Biochemist: A methionine, flexible and greasy, sits on a helix near the end of our target, the transcription factor Pcc1 from the DPANN group. The binder is a nanobody, numbered sequentially rather than by an antibody scheme.

Target: MKFRSKLSVYDDPATLHNVFSPEIEERARSQVSLKKAKGHVEFDIKADDAVAFRATVNSLMKLLLVFEKMKVLADGK

Starting nanobody: QVQLVETGGGLVQPGGSLRLSCTASGFTVSSHIMTWYRQAPGKQRELVAVISTFKNYTNYTDSVRGRFTISRDNTKNMVYLQMNSLKPEDTAVYYCNVVYDDSWGQGTQVTVSS

A model of the two together, with the target as the first chain:
Amino acid sequence: MKFRSKLSVYDDPATLHNVFSPEIEERARSQVSLKKAKGHVEFDIKADDAVAFRATVNSLMKLLLVFEKMKVLADGK
Amino acid sequence: QVQLVETGGGLVQPGGSLRLSCTASGFTVSSHIMTWYRQAPGKQRELVAVISTFKNYTNYTDSVRGRFTISRDNTKNMVYLQMNSLKPEDTAVYYCNVVYDDSWGQGTQVTVSS
């Protein structure tokens, strides 16, 4: 069973992309890619099974929660 | 296997300073967002400081801003928290953490008291 998801985060795309690009870890059964778009960043998530998909989504959400709490990295407050 | 070991805690008077150290193994601190949390007795663990991989941007919770400084030493694979102008409300167990992992060390106790 294979999984794919796209997550769009609506905030400063340049800051989000620069902060998150180094945090994307290569994993054996999943991958994440980042794309800048106007007004948002897209995380494209692919996984080979449900366990890998859940682990990848959980890790990404932890990063986003830290970023949201520490919003100093995003301009336009 | 991710392991994090916090050191440098102790008893200090109000207005004093301490530097906490976090020794990391199983990953490279320069490649990840690193954080410090603290937990006072009977309270929830709170995020204190963060350092990003991009240009070493840092941020702090409001109660410590201007008094605490997070940094890292990539050659030693360590993260630091310099704590200045300490107050009794800073009394807590301090933990470092890598955001991708749910593992926690034992932490290091900081006690600010006369």

Structural biologist: Every structure and outcome here is computed, with no measured affinity behind it. The starting nanobody has no reliably predicted position on Pcc1. Each trial is compared with the parent sequence, the best design so far.

Biochemist: What does D101F do in the binder's CDR3?

Structural biologist: It is predicted to be neutral. Trading a negative charge for an aromatic ring leaves the nanobody without a settled pose, and the parent sequence stays.

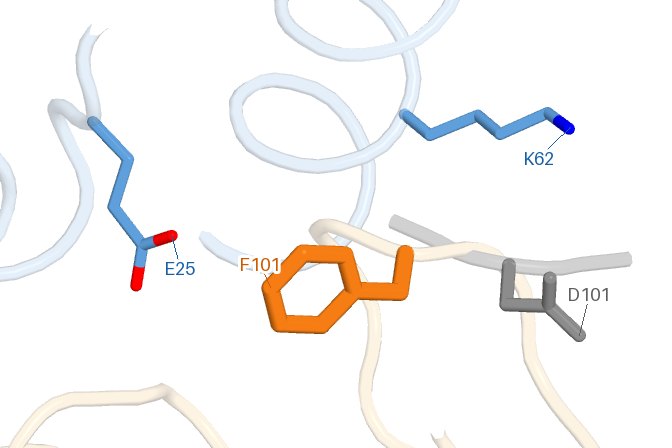
D101F near target Glu25 and Lys62, with the old side chain gray, the new one orange and target residues blue. Here and below, any dashes link polar atoms that lie close in one sampled model; the description keeps to bonds found in a majority of the models.

Biochemist: And S31T+T35P+V50F+Y100S, across all three CDRs?

Structural biologist: That set is predicted to be deleterious and is dropped. Neither version docks convincingly, so contacts offer no explanation.

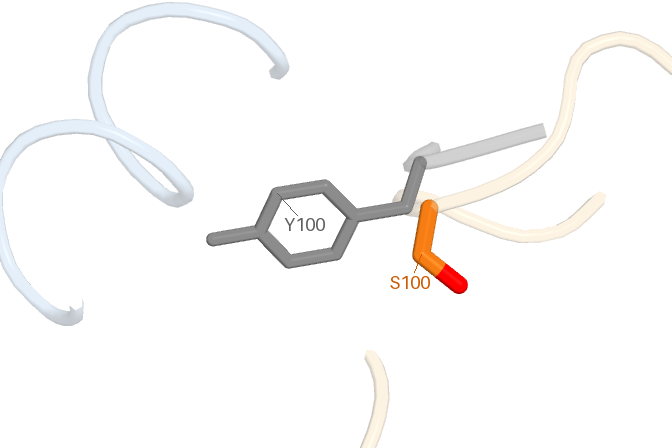
Y100S, with the old binder laid onto the new pose and no target residue close enough to draw.

Biochemist: What about S52V+F54Y+N59R in CDR2, together with D101F?

Structural biologist: The combination is predicted to be beneficial and becomes the parent sequence. A defined pose emerges: binder Val52 rests on target Met70, Tyr54 on target Asn18 and Val19, and Arg59 along target Met70 and Leu73. Binder Phe101 only grazes target Glu25. Covering greasy helical surface plausibly helps, though no single swap can take the credit.

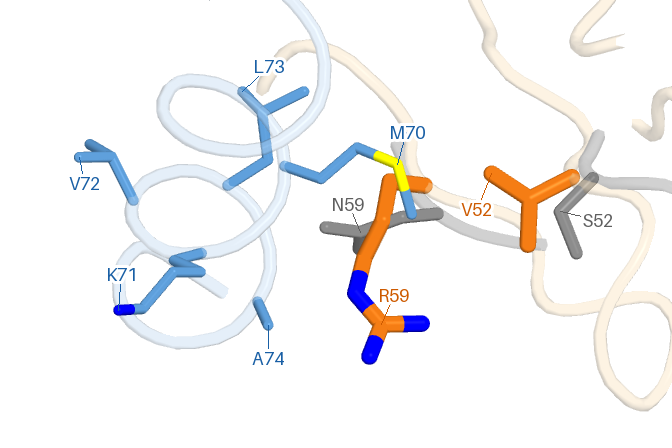
N59R and S52V beside target Met70, Leu73 and Ala74.

Biochemist: How does Y100F+D102G fare in CDR3?

Structural biologist: It is predicted to be strongly deleterious, and we discard it. In the parent sequence, binder Tyr100 lies against target Ser59 and Leu63, with a backbone hydrogen bond to that serine, while binder Asp102 forms a salt bridge with target Lys62. The variant has no dependable pose. Losing the hydroxyl, losing the charge or loosening the loop with glycine could each be responsible.

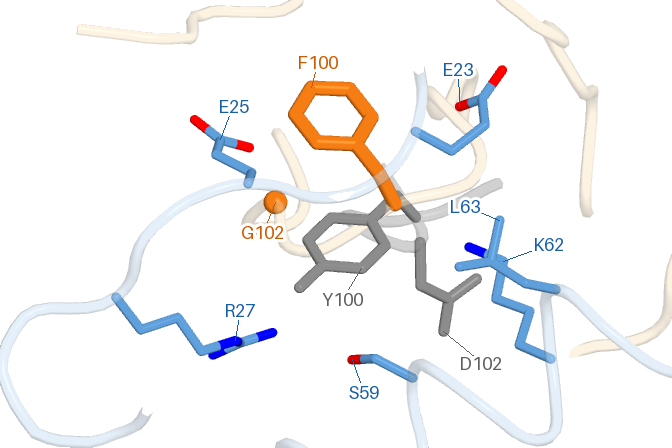
Y100F and D102G with target Arg27, Ser59, Lys62 and Leu63.

Biochemist: What comes of H32R+I33R in CDR1?

Structural biologist: The pair is predicted to be severely deleterious and is rejected. Binder His32 hydrogen bonds to target Glu23 and Glu25. Binder Ile33 touches target Glu23 and Leu63, and its backbone bonds to that glutamate. Arginines might seem suited to acidic neighbours, yet the docking becomes uncertain. Perhaps they are too long, or one brings charge against the leucine.

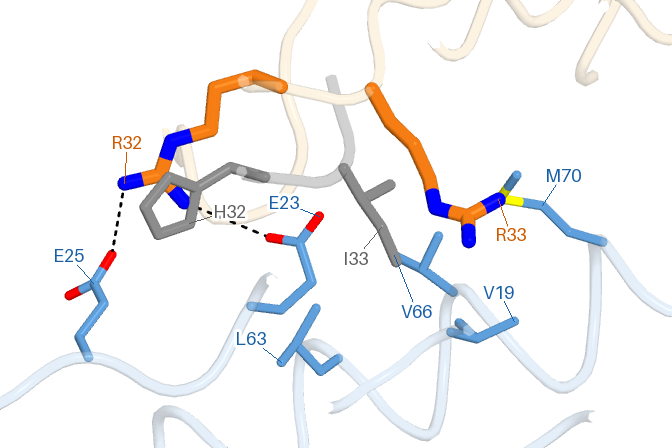
H32R and I33R among target Glu23, Glu25 and Leu63.

Biochemist: And S31P, in the same loop?

Structural biologist: This one is predicted to be neutral, so serine stays. Binder Ser31 just brushes target Pro22 and Glu23, whereas proline packs against Pro22. Binder Tyr54 gains contact with target Pro22 and a bond to the Asn18 backbone, but gives up packing on Asn18 and Val19, and binder Val52 leaves target Met70. The gains and losses seem to cancel.

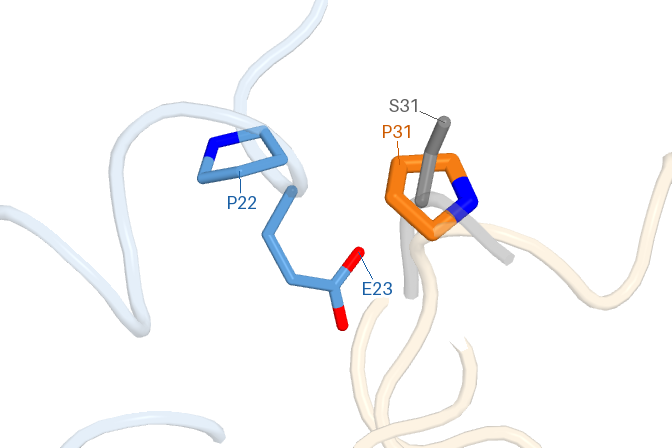
S31P next to target Pro22 and Glu23.

Biochemist: What happens with S31N+V52N+T53L+R59V?

Structural biologist: Together they are predicted to be deleterious and are set aside. No trustworthy pose remains. Asparagine puts a polar group where binder Val52 meets target Met70, leucine lacks the hydroxyl that binder Thr53 offers the target Val19 backbone, and valine has less reach than binder Arg59 toward target Leu73. Any of these might matter, as might the swap at lightly engaged binder Ser31.

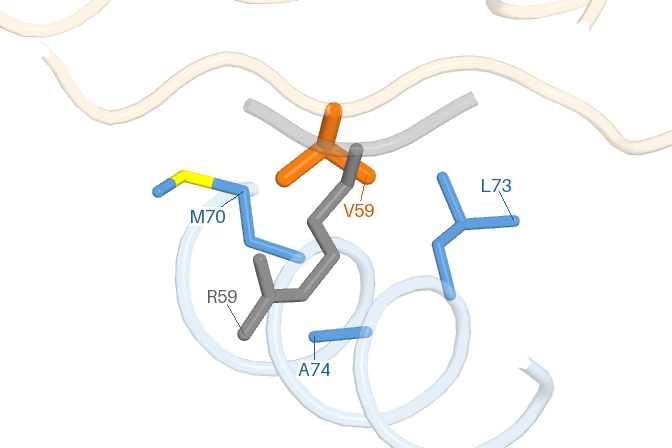
R59V with target Met70, Leu73 and Ala74.

Biochemist: What does S31R do?

Structural biologist: Arginine is predicted to be beneficial and joins the parent sequence. Where serine hardly reaches the target, binder Arg31 hydrogen bonds to the backbone of target Pro22 and Ile24, and its own backbone bonds to that of target Glu23. Its long side chain, tipped with hydrogen-bond donors, probably suits the carbonyls exposed where the helix ends. Binder Tyr60 also picks up contact with target Asp75.

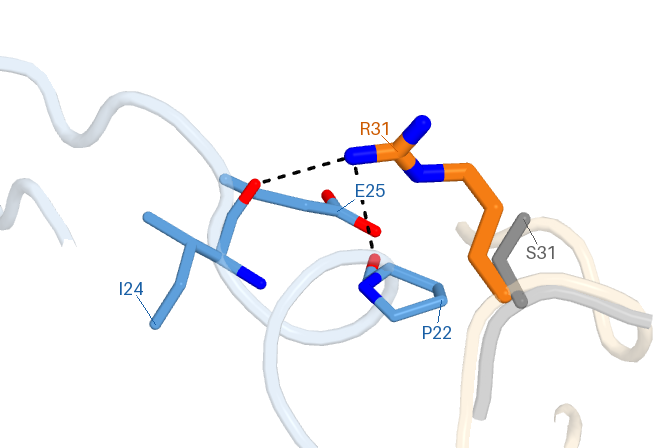
S31R beside target Pro22, Ile24 and Glu25.

Biochemist: How about Y100P+D102L in CDR3?

Structural biologist: The prediction is strongly deleterious, and neither swap is kept. Binder Tyr100 lies against target Arg27, Ser59 and Leu63. Proline lacks both its broad ring and a backbone NH, while leucine cannot replace the salt bridge from binder Asp102 to target Lys62. The pose becomes unreliable, though the two effects cannot be separated.

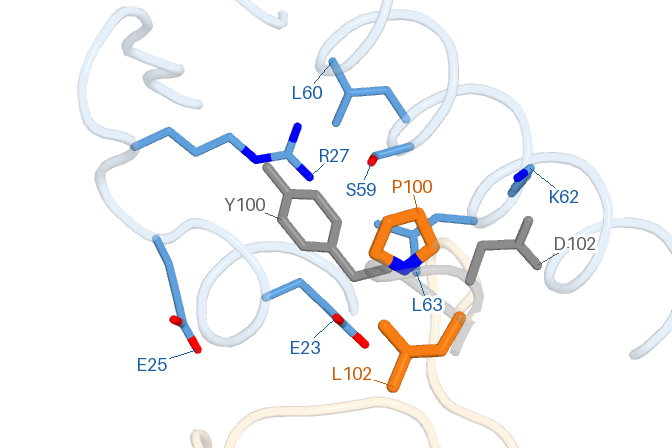
Y100P and D102L laid onto the earlier pose, with target Arg27, Ser59, Lys62 and Leu63.

Biochemist: And R31S+I33F in CDR1?

Structural biologist: That pairing is predicted to be neutral, leaving the parent sequence unchanged. Binder Ser31 keeps the backbone link to target Glu23 but loses the arginine's bonds to Pro22 and Ile24. Binder Phe33 retains the isoleucine's hold on target Glu23 and extends to Val19, Phe20, Leu63, Val66 and Phe67. Filling this hydrophobic patch may offset the missing arginine, but that is an inference.

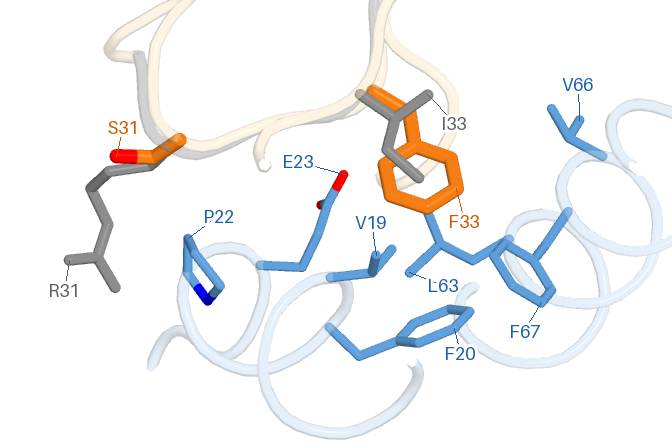
I33F and R31S with target Val19, Phe20, Glu23, Leu63, Val66 and Phe67.

Biochemist: Where does R31K+Y54S+Y100M+D102R land?

Structural biologist: It is predicted to be heavily deleterious and goes no further. The nanobody no longer docks with any certainty. Lysine has fewer donors than binder Arg31, serine removes the binder ring covering target Asn18 and Val19, and methionine replaces another at binder position 100. Arginine at 102 also reverses the charge facing target Lys62. The blame cannot be apportioned.

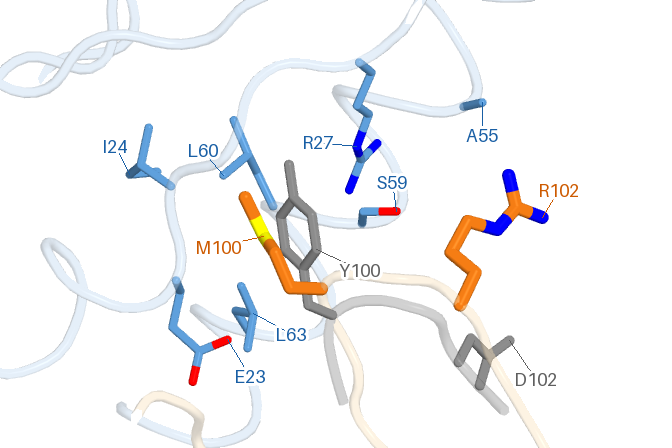
Y100M and D102R near target Glu23, Arg27, Ser59 and Leu63.

Biochemist: What about V99P in CDR3?

Structural biologist: Proline here is predicted to be beneficial, and it is carried forward. Like valine, it sits against target Lys62, Leu63 and Val66, so local contacts do not explain the gain. It may stiffen the loop in a useful shape. Elsewhere, binder Arg59 gains a salt bridge to target Asp75, and binder Thr53 a bond to the target Val19 backbone. Binder Tyr60 and Arg65 lose contacts with target Asp75 and Lys77, respectively.

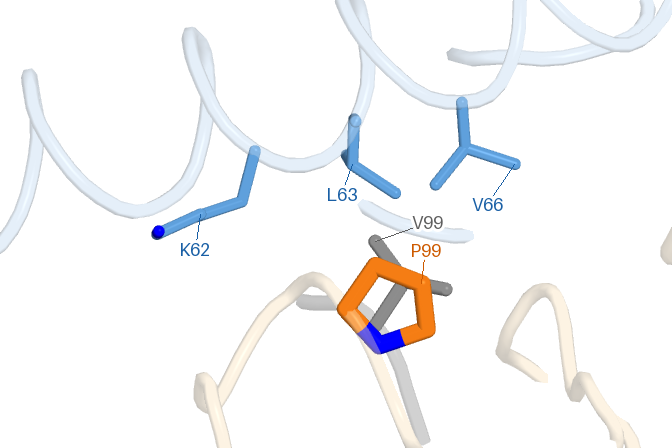
V99P against target Lys62, Leu63 and Val66.

Biochemist: And T35V+V52L, in CDR1 and CDR2?

Structural biologist: These swaps are predicted to be beneficial, and both enter the parent sequence. Binder Thr35 only skims target Val66, while valine, similar in shape but nonpolar, packs against it. The longer binder Leu52 keeps target Met70 and also reaches Val19. Packing on target Glu23 passes from binder Ile33 to Thr53. A snugger hydrophobic fit is the likely reason, with each swap's share unknown.

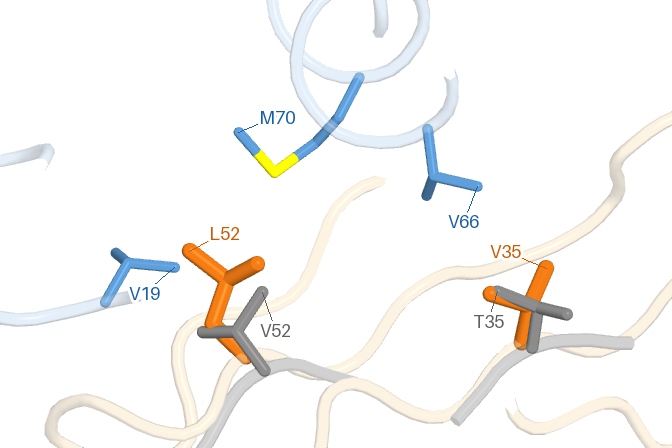
V52L and T35V with target Val19, Val66 and Met70.

Biochemist: What does Y100E do in CDR3?

Structural biologist: It is predicted to be sharply deleterious, so tyrosine stays. Binder Tyr100 nestles among target Glu23, Arg27, Ser59 and Leu63, hydrogen bonding to Arg27 and, through its backbone, to Ser59. Glutamate might pair with the arginine, but no credible pose survives. This swap isolates the position, and suggests that it needs tyrosine's broad ring, perhaps its hydroxyl too.

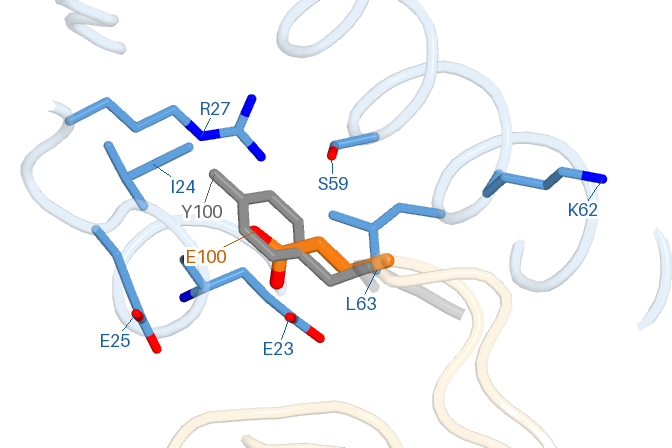
Y100E laid onto the earlier pose, among target Glu23, Arg27, Ser59 and Leu63.

Biochemist: And V35H in CDR1?

Structural biologist: Histidine is predicted to be strongly deleterious and is not adopted. The contact between binder Val35 and target Val66 gives way to an uncertain pose. Since threonine and valine both allow docking, the larger polar ring is probably too bulky here.

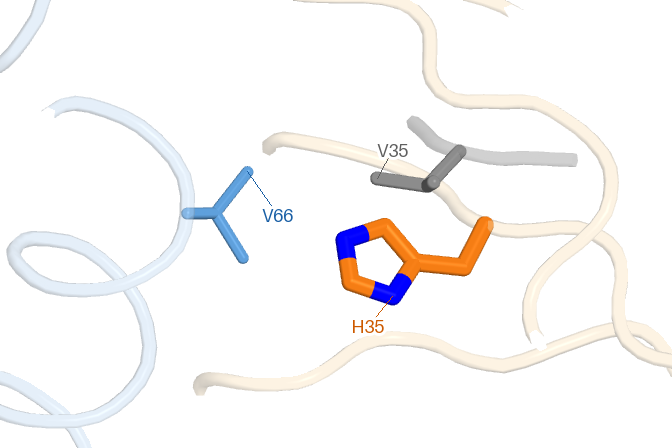
V35H facing target Val66.

Biochemist: What about T28S+T53S, in CDR1 and CDR2?

Structural biologist: Removing those methyl groups is predicted to be beneficial, and both swaps are kept. Binder position 28 has no consistent target contact either way. Binder Thr53 bonds to the target Val19 backbone and packs against Pro22 and Glu23, whereas serine merely brushes Val19 and Pro22. Binder Ile33 also loses target Val19, and binder Leu47 loses target Lys69. The contacts do not explain this gain.

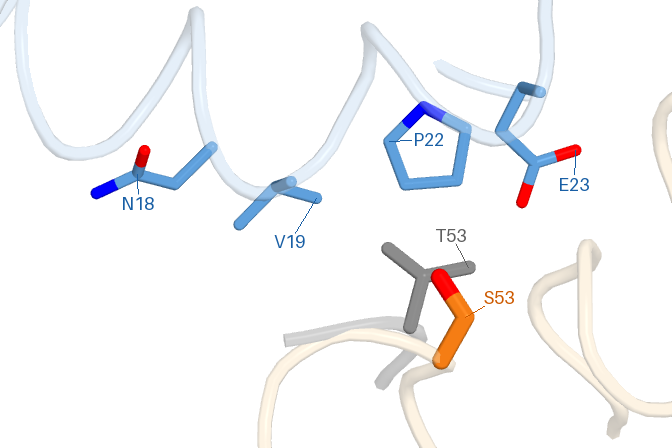
T53S near target Asn18, Val19, Pro22 and Glu23.

Biochemist: Which design is best overall?

Structural biologist: That last one, which is predicted to be far better than the start and has a confidently modelled interface.

Final nanobody: QVQLVETGGGLVQPGGSLRLSCTASGFSVSRHIMVWYRQAPGKQRELVAVILSYKNYTRYTDSVRGRFTISRDNTKNMVYLQMNSLKPEDTAVYYCNVPYFDSWGQGTQVTVSS

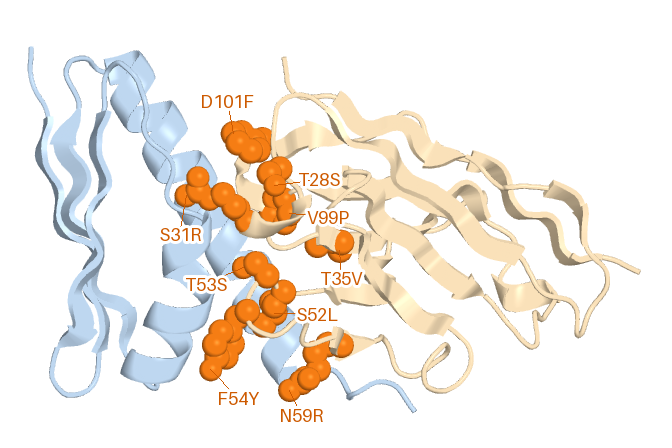
The final complex, with the target pale blue, the binder pale orange and side chains that differ from the start as orange spheres.

Biochemist: So what does Pcc1 want from a binder?

Structural biologist: The predictions favor nonpolar side chains over its helices: binder Val50 and Leu52 on target Met70, with Leu52 also reaching Val19, and binder Pro99 on target Leu63 and Val66. Binder position 35 seems to need something compact, such as valine, and Tyr54 covers target Asn18 and Val19.

Around that patch, they favor polar partners. Binder Arg31 bonds to the backbone of target Pro22 and Ile24, His32 to target Glu23 and Glu25, and the Ile33 backbone to Glu23. Binder Tyr100 fits between target Arg27 and Leu63. Binder Asp102 pairs with target Lys62, and Arg59 with target Asp75, beside framework contacts from Tyr60 and Arg65.

They disfavor glutamate at binder position 100, histidine at 35, and arginines at 32 and 33 together. Keeping Tyr100 and Asp102 looks prudent, although the aspartate is only ever swapped along with the tyrosine.